# Fitting a helical minibinder to a YwqK family antitoxin

The target, a toxin-antitoxin system YwqK family antitoxin from a Flavobacteriales bacterium, poses a problem of mixed chemistry. Its strands present aromatic and aliphatic side chains among charged ones, so a binder must cover greasy surface without stranding polar groups. All structures and outcomes here are computed predictions, not laboratory measurements.

Target sequence: MKVIILSIALFTAVSLSAQDATGTKYNADGSVHSTCVIEGDHVWVTEYYSDGSVKEKGSYYRTLPDGPWERYDASGDLVVRGYFRQGRRDGRWQFFKTTDGGQMELYYETGVMVSGERYNAGGEVVEKR

The starting binder has 63 residues, with two helices joined by a loop: MKELARELLAELDENEKEQRAALARIRASDDPPGSPDDEEYYQMLLGVNKAFRKILEQIIASS

This is the structural model for those sequences.
Amino acid sequence: MKVIILSIALFTAVSLSAQDATGTKYNADGSVHSTCVIEGDHVWVTEYYSDGSVKEKGSYYRTLPDGPWERYDASGDLVVRGYFRQGRRDGRWQFFKTTDGGQMELYYETGVMVSGERYNAGGEVVEKR
Amino acid sequence: MKELARELLAELDENEKEQRAALARIRASDDPPGSPDDEEYYQMLLGVNKAFRKILEQIIASS
């Protein structure tokens, strides 16, 4: 198992602080399972399917979810995209491929859903909040 | 590096306690009508937390 902090620090040290780090977790077959990039108080985590396609991406301010988050299915299609602010859902949250083949958009303000719409497979609004 | 990773790991563990408690409350009651994504949201969050935790543990354990 490799955690090569010195190499990564050299790769990024031209403009980065001493608090920066990168880590990689590998599957038993040697493929990448996940990566983590720490730059100051900001953290980006990516998890992969066994074929190397992105499964989930998340960002944090320290350990509180903050900024963009995405989830993909095994075919590589985006299934969730949303945003956090200091640990709370904030802004637009999109769900693609709902159970009926449609989509859902929810809007949050600091963890409180303030509106939402559901769309059928044809793109028509079938529920509005 | 290791000290930062230890701090982040401790913070992540503390945050995750509340996230798991929130998911348990959702499962113990009916699905909330105003947040149809609550269960998927917590499952996604806890899944990415797990990947983050594992990498922090590796950083702490490295020599």
């Amino acid at each position: 198992m490799k955690v090569i902090i010195l190499s990564i620090a050299l790769f990024t040290a031209v403009s980065l602080s001493a608090q920066d780090a990168t880590g990689t977790k590998y599957n038993a077959d040697g493929s990448v399972h996940s990566t983590c990039v720490i730059e100051g108080d900001h953290v980006w985590v990516t998890e992969y399917y066994s074929d190397g396609s992105v499964k989930e991406k998340g960002s944090y301010y320290r350990t509180l979810p903050d900024g963009p988050w995405e989830r993909y299915d095994a075919s590589g299609d985006l299934v969730v995209r949303g945003y956090f602010r200091q640990g709370r859902r904030d802004g637009r949250w999109q769900f693609f491929k709902t159970t009926d083949g449609g989509q859902m958009e929810l809007y949050y303000e600091t963890g409180v859903m303030v509106s939402g719409e559901r769309y059928n497979a044809g793109g028509e609004v079938v529920e509005k909040r | 590096m290791k000290e930062l990773a230890r701090e982040l790991l401790a913070e992540l563990d503390e945050n995750e306690k509340e996230q798991r408690a929130a998911l348990a409350r959702i499962r113990a009651s009916d699905d909330p009508p105003g947040s149809p994504d609550d269960e998927e949201y917590y499952q996604m969050l806890l899944g990415v937390n797990k990947a983050f935790r594992k990498i922090l543990e590796q950083i702490i354990a490295s020599s």

Each step makes one or two swaps in the running best, which is initially this design.

## The first helix

Step 1 is Leu4Tyr, near the binder's amino terminus, where leucine rests against the target's Gln19. The variant's affinity is estimated to be higher than that of the starting design, and it becomes the running best. Tyrosine lies against target Gly40 and hydrogen-bonds to its backbone and to Asp41. Its length and hydroxyl probably suit this polar loop, to which leucine offers no side-chain hydrogen bond.

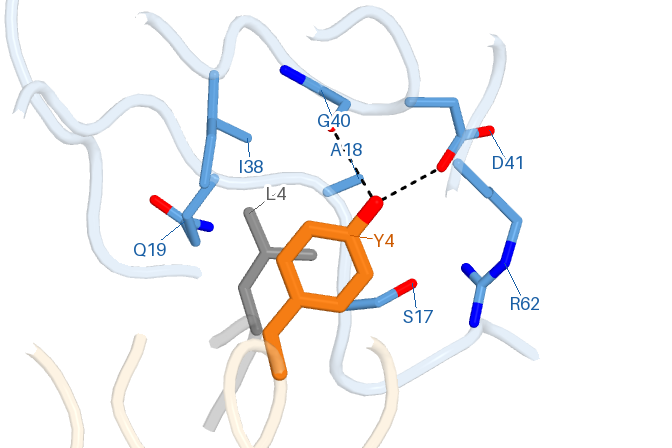
Leu4Tyr near target Gln19, Gly40 and Asp41, with the old side chain gray, the new one orange and target residues blue. The close-ups each come from a single predicted structure, whose polar contacts are dashed; the text counts only contacts that most of the models share.

## The second helix across the strands

Step 2, Ile55Val, shortens a side chain that touches target Gly23, Ser34, Thr35 and Cys36. The binder is now predicted to bind less readily, so isoleucine stays. Valine keeps Gly23 and Cys36 but loses the other two, suggesting that the extra carbon fills useful space.

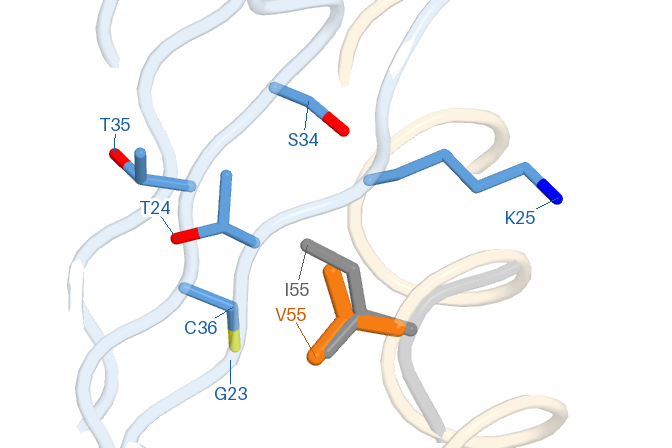
Ile55Val with target Gly23, Ser34, Thr35 and Cys36.

Step 3 is Gly47His, where glycine only grazes target Glu47 and Glu56. With this swap, the modelled binder may well bind less avidly, and glycine is kept. Histidine hydrogen-bonds to Glu47, but binder Met44 loses touch with target Arg71. The new bond may not repay the disturbance to nearby packing.

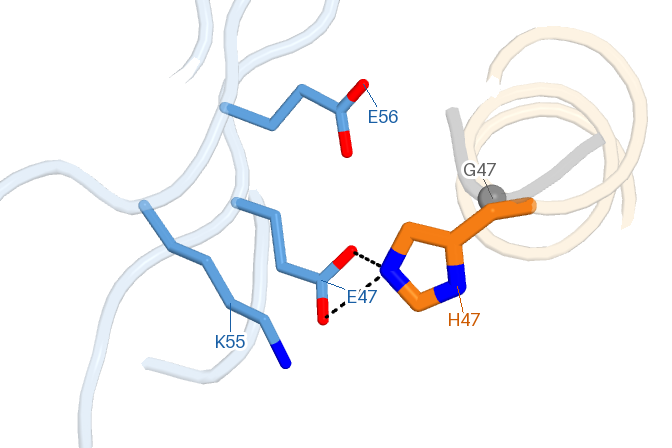
Gly47His beside target Glu47 and Glu56.

Step 4 pairs Glu40Phe with Met44Trp. The glutamate touches target Val80 and Phe95, while the methionine lies among Trp69, Arg71, Val80 and Trp93. Through these swaps, predicted affinity holds steady, and neither is adopted. Phenylalanine meets Arg71 and Phe95, and tryptophan adds Glu70 and a hydrogen bond to Glu56. However, binder Asp37 loses its salt bridge to target Arg89, so gains and losses may cancel.

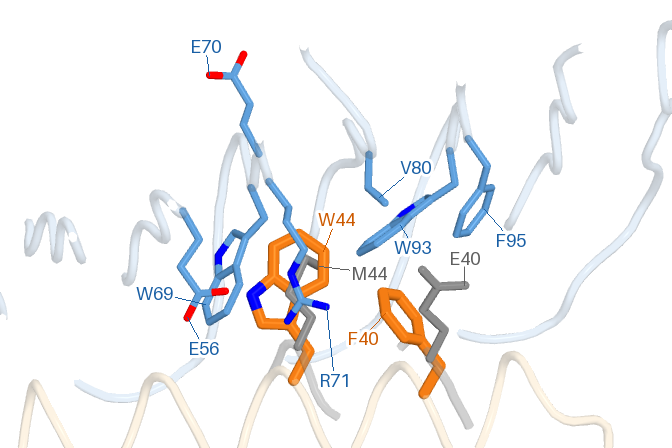
Glu40Phe and Met44Trp with target Glu56, Trp69, Arg71, Trp93 and Phe95.

Step 5, Leu45Met, replaces a leucine seated against target Pro65 and Trp69. The variant's affinity is estimated to be close to that of the running best, which keeps leucine. Methionine reaches the same partners, so either hydrophobic side chain seems adequate.

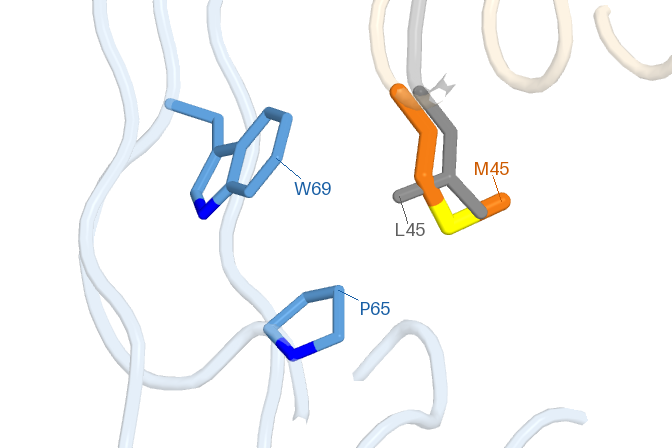
Leu45Met against target Pro65 and Trp69.

## The connecting loop and the helix flanks

Step 6 is Gly34Asp, in the binder's loop, where the glycine backbone hydrogen-bonds to target Arg129. Carrying this swap, the binder is expected to bind less readily, so glycine remains. The bond disappears, and aspartate only brushes Met113 and Arg129. Opposite charges do not guarantee a salt bridge, and the loop may need glycine's backbone freedom.

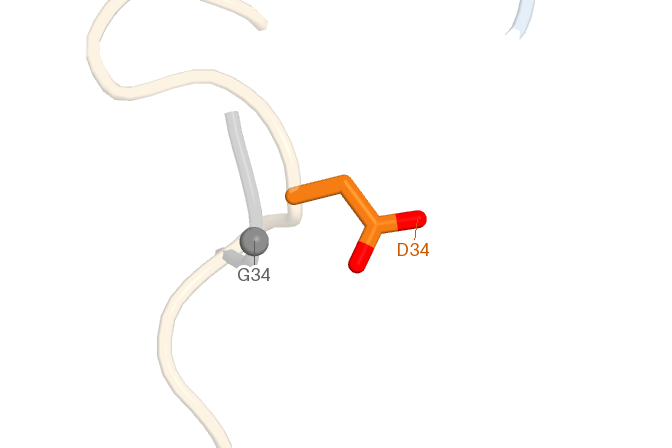
Gly34Asp, with no target residue close enough to be drawn.

Step 7, Lys54Asn, alters a second-helix residue that leans on target Lys25. With asparagine, the modelled binder may well bind just as before, and the swap is set aside. The Lys25 contact persists, suggesting that it depends little on charge.

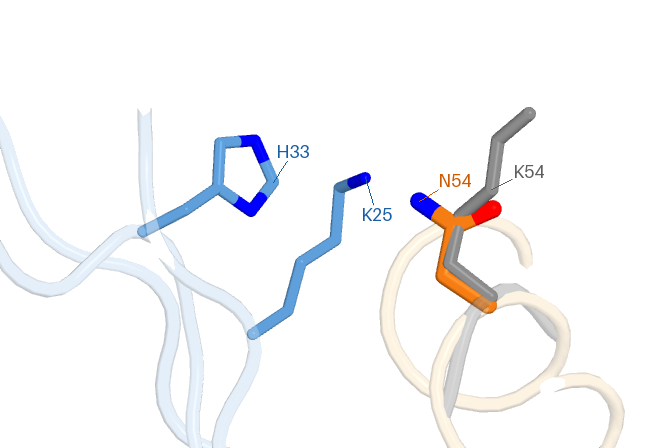
Lys54Asn near target Lys25 and His33.

Step 8 is Gln43Lys, at a glutamine that skims target Arg71. Predicted affinity holds steady through this change, and glutamine stays. Lysine finds no lasting partner. Binder Asp37 loses its bonds to target Arg89 and Tyr108, apparently at little net cost.

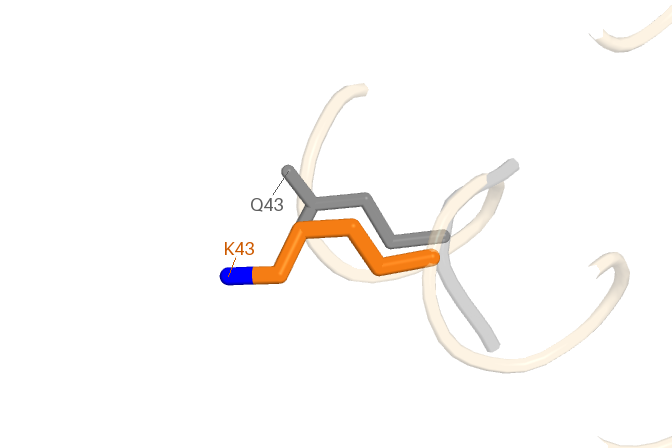
Gln43Lys, with no target residue near enough to appear.

## The inward faces of the helices

Step 9, Phe52Leu, removes a ring nestled among target Cys36, Val43, Val45, Tyr60 and Thr63. The variant's affinity is estimated to be far lower than that of the running best, so phenylalanine is retained. Leucine reaches only Tyr60, and binder Met44 and Leu45 both lose target Trp69. The ring probably fills this hollow and thereby seats the rest of the helix.

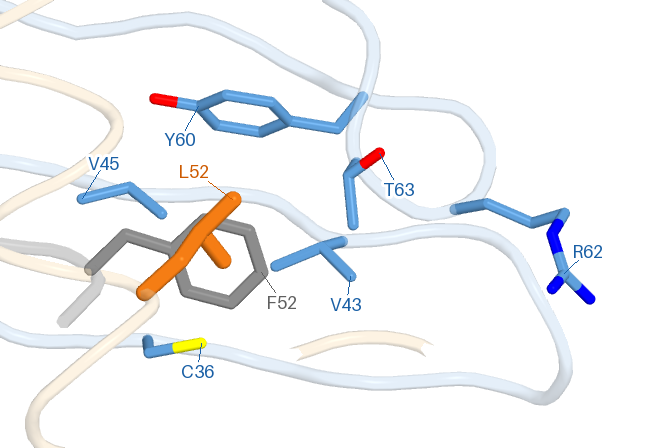
Phe52Leu among target Cys36, Val43, Val45, Tyr60 and Thr63.

Step 10 combines Leu12Phe, where the first helix touches target Thr63, with Ile55Val again, over the patch around Gly23 and Cys36. The binder is now predicted to bind far less readily, and both swaps are dropped. It has no reliable placement on the target, so there are no contacts to interpret. Valine alone cost less, which hints that the bulky ring adds to the harm, though Leu12Phe is not tested separately.

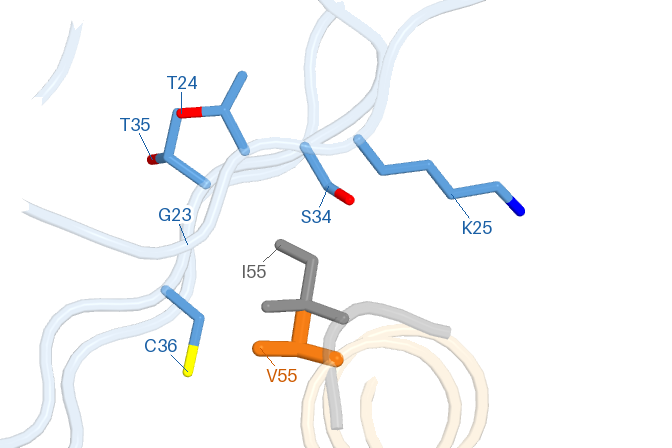
Ile55Val, one of this step's swaps, with target Gly23, Ser34, Thr35 and Cys36.

Step 11 joins Asp38Gln and Met44Glu. The aspartate forms a salt bridge with target Arg89, and the methionine covers the patch around Trp69 and Trp93. With both swaps, the modelled binder may well bind far less avidly, and neither is kept. Its position on the target is again uncertain. Removing a salt bridge and pressing a charge onto aromatic surface are both plausible causes, which this pair cannot separate.

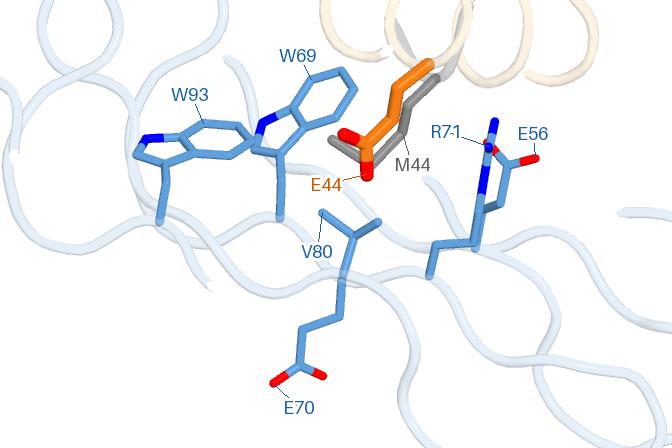
Met44Glu, laid onto the earlier design's pose, with target Glu56, Trp69, Arg71, Val80 and Trp93.

Step 12 brings Glu40Ile, beside target Val80 and Phe95, together with Val48Leu, where valine touches Val45, Glu56, Tyr60 and Trp69. Through these swaps, predicted affinity rises, and the variant becomes the running best. Isoleucine keeps Phe95, while leucine gives up Tyr60 and extends to Lys57 and Gly58. Fuller coverage of the strands may help, as may a nonpolar neighbour for Phe95, but neither swap can be credited alone.

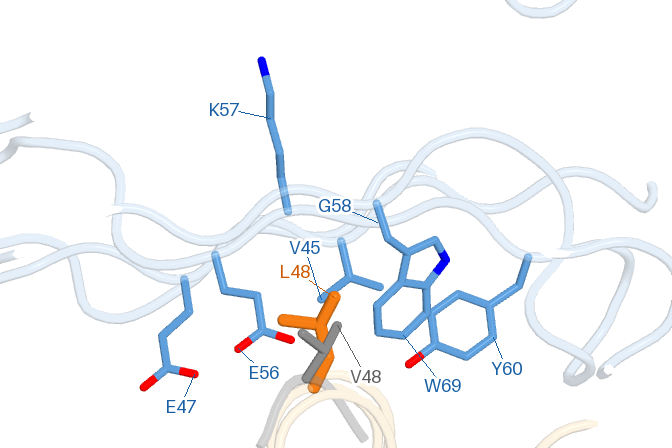
Val48Leu with target Val45, Glu56, Lys57, Gly58, Tyr60 and Trp69.

## Around the target's arginines and tyrosines

Step 13 is Asp37Pro, near the start of the second helix. In the running best, this aspartate's steady contact is with target Phe95. The variant's affinity is estimated to be about the same, so aspartate stays. Proline, often tolerated in a helix's first turn, adds Met104 and Leu106, but the extra packing brings no evident gain.

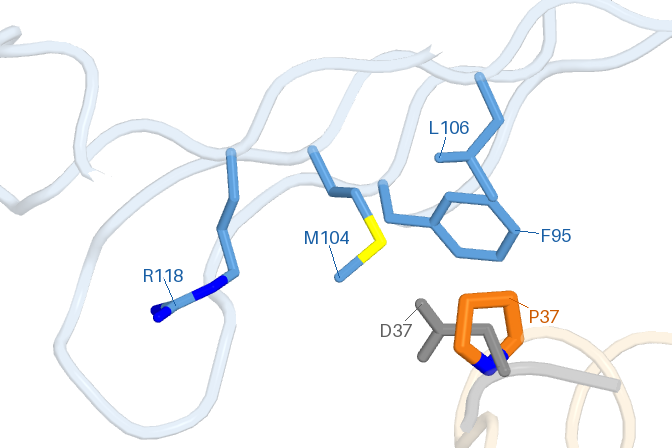
Asp37Pro near target Phe95, Met104 and Leu106.

Step 14 makes Glu7Gln and Asn49Val. The glutamate forms a salt bridge with target Arg62, and the asparagine hydrogen-bonds to Tyr60. So changed, the binder is expected to bind less readily, and both swaps are discarded. Each new side chain makes only glancing contact with the former partner. The lost polar bonds probably explain the decline, though their shares are unknown.

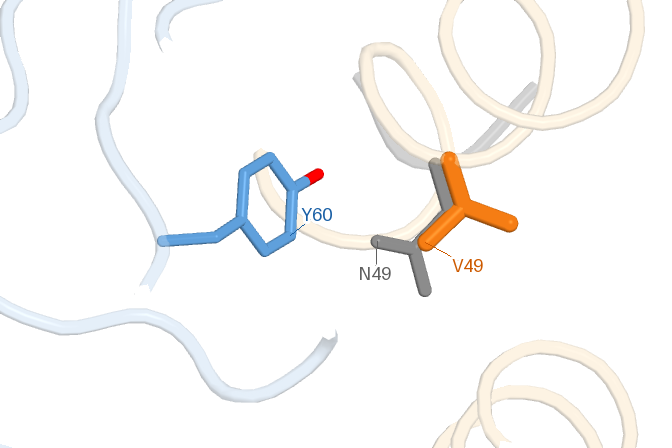
Asn49Val beside target Tyr60.

Step 15, Tyr41Met, replaces a ring that touches target Arg89, Trp93 and Phe95 and hydrogen-bonds to Tyr108. With methionine, the modelled binder may well bind more avidly, and this becomes the running best. Methionine keeps Arg89 and Trp93 and reaches Phe84, while giving up Phe95 and Tyr108. A flexible nonpolar chain may fit among these rings well enough to outweigh the lost hydrogen bond.

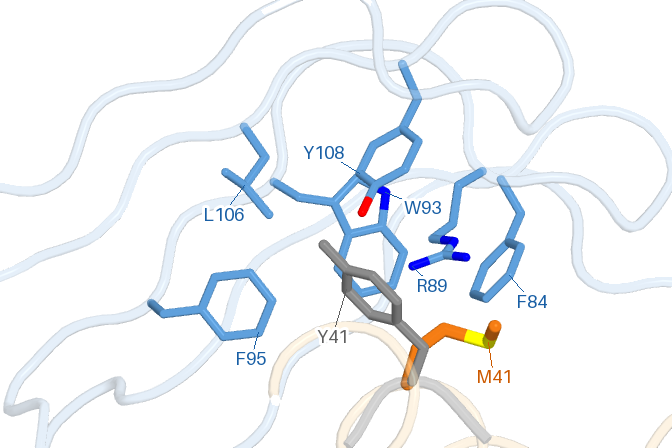
Tyr41Met among target Phe84, Arg89, Trp93, Phe95 and Tyr108.

Step 16 pairs Glu14Ala, at a first-helix position with no lasting target contact, and Gln43Glu, at the fringe of target Arg71. Predicted affinity holds steady through both changes, and neither is carried forward. Alanine remains clear of the target, and glutamate only skims Arg71. Both positions appear peripheral.

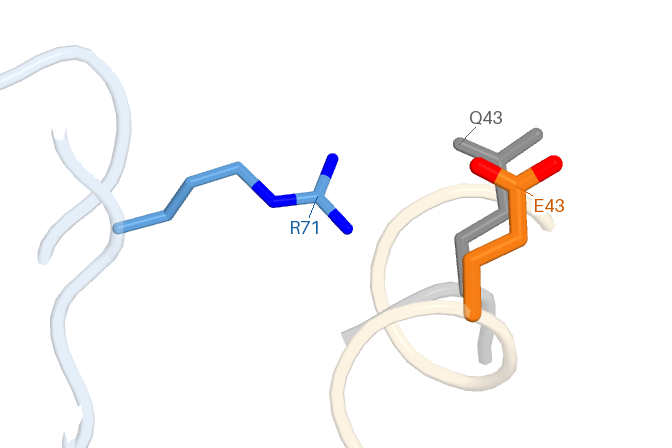
Gln43Glu near target Arg71.

## The whole interface

The best design overall comes from step 15 and carries Leu4Tyr, Glu40Ile, Tyr41Met and Val48Leu. It is predicted to bind far better than the starting design, with a confidently modelled interface.

Final sequence: MKEYARELLAELDENEKEQRAALARIRASDDPPGSPDDEIMYQMLLGLNKAFRKILEQIIASS

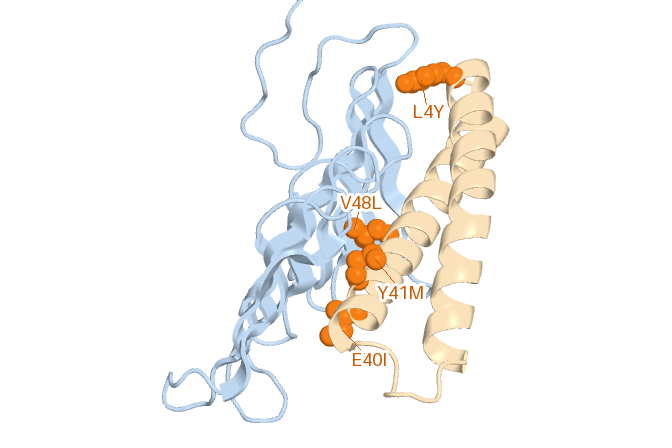
The final complex, with the target pale blue, the binder pale orange and side chains that differ from the start as orange spheres.

The predictions favor a hydrophobic stripe along the binder's second helix. Position 52 needs a large ring such as phenylalanine for the hollow by target Val43 and Tyr60, and position 55 prefers isoleucine to valine. Methionine suits binder position 41, and leucine or methionine suits 45. Met44 covers the patch at target Trp69, while Ile40 and Leu48 are supported as a pair.

Around this stripe, the predictions favor well-placed polar groups. Binder Tyr4 bonds to the target's Gly40–Asp41 loop, and binder Glu7, Asp38 and Asn49 are worth retaining for target Arg62, Arg89 and Tyr60, respectively, although these three were changed only in paired swaps. Binder positions 14, 37, 43 and 54 appear more permissive.

The changes to avoid, on these predictions, are shrinking binder position 52 or 55 and replacing Gly34 with aspartate or Gly47 with histidine. Less certainly, a binder should also avoid a charge at position 44 and a bulky ring at position 12.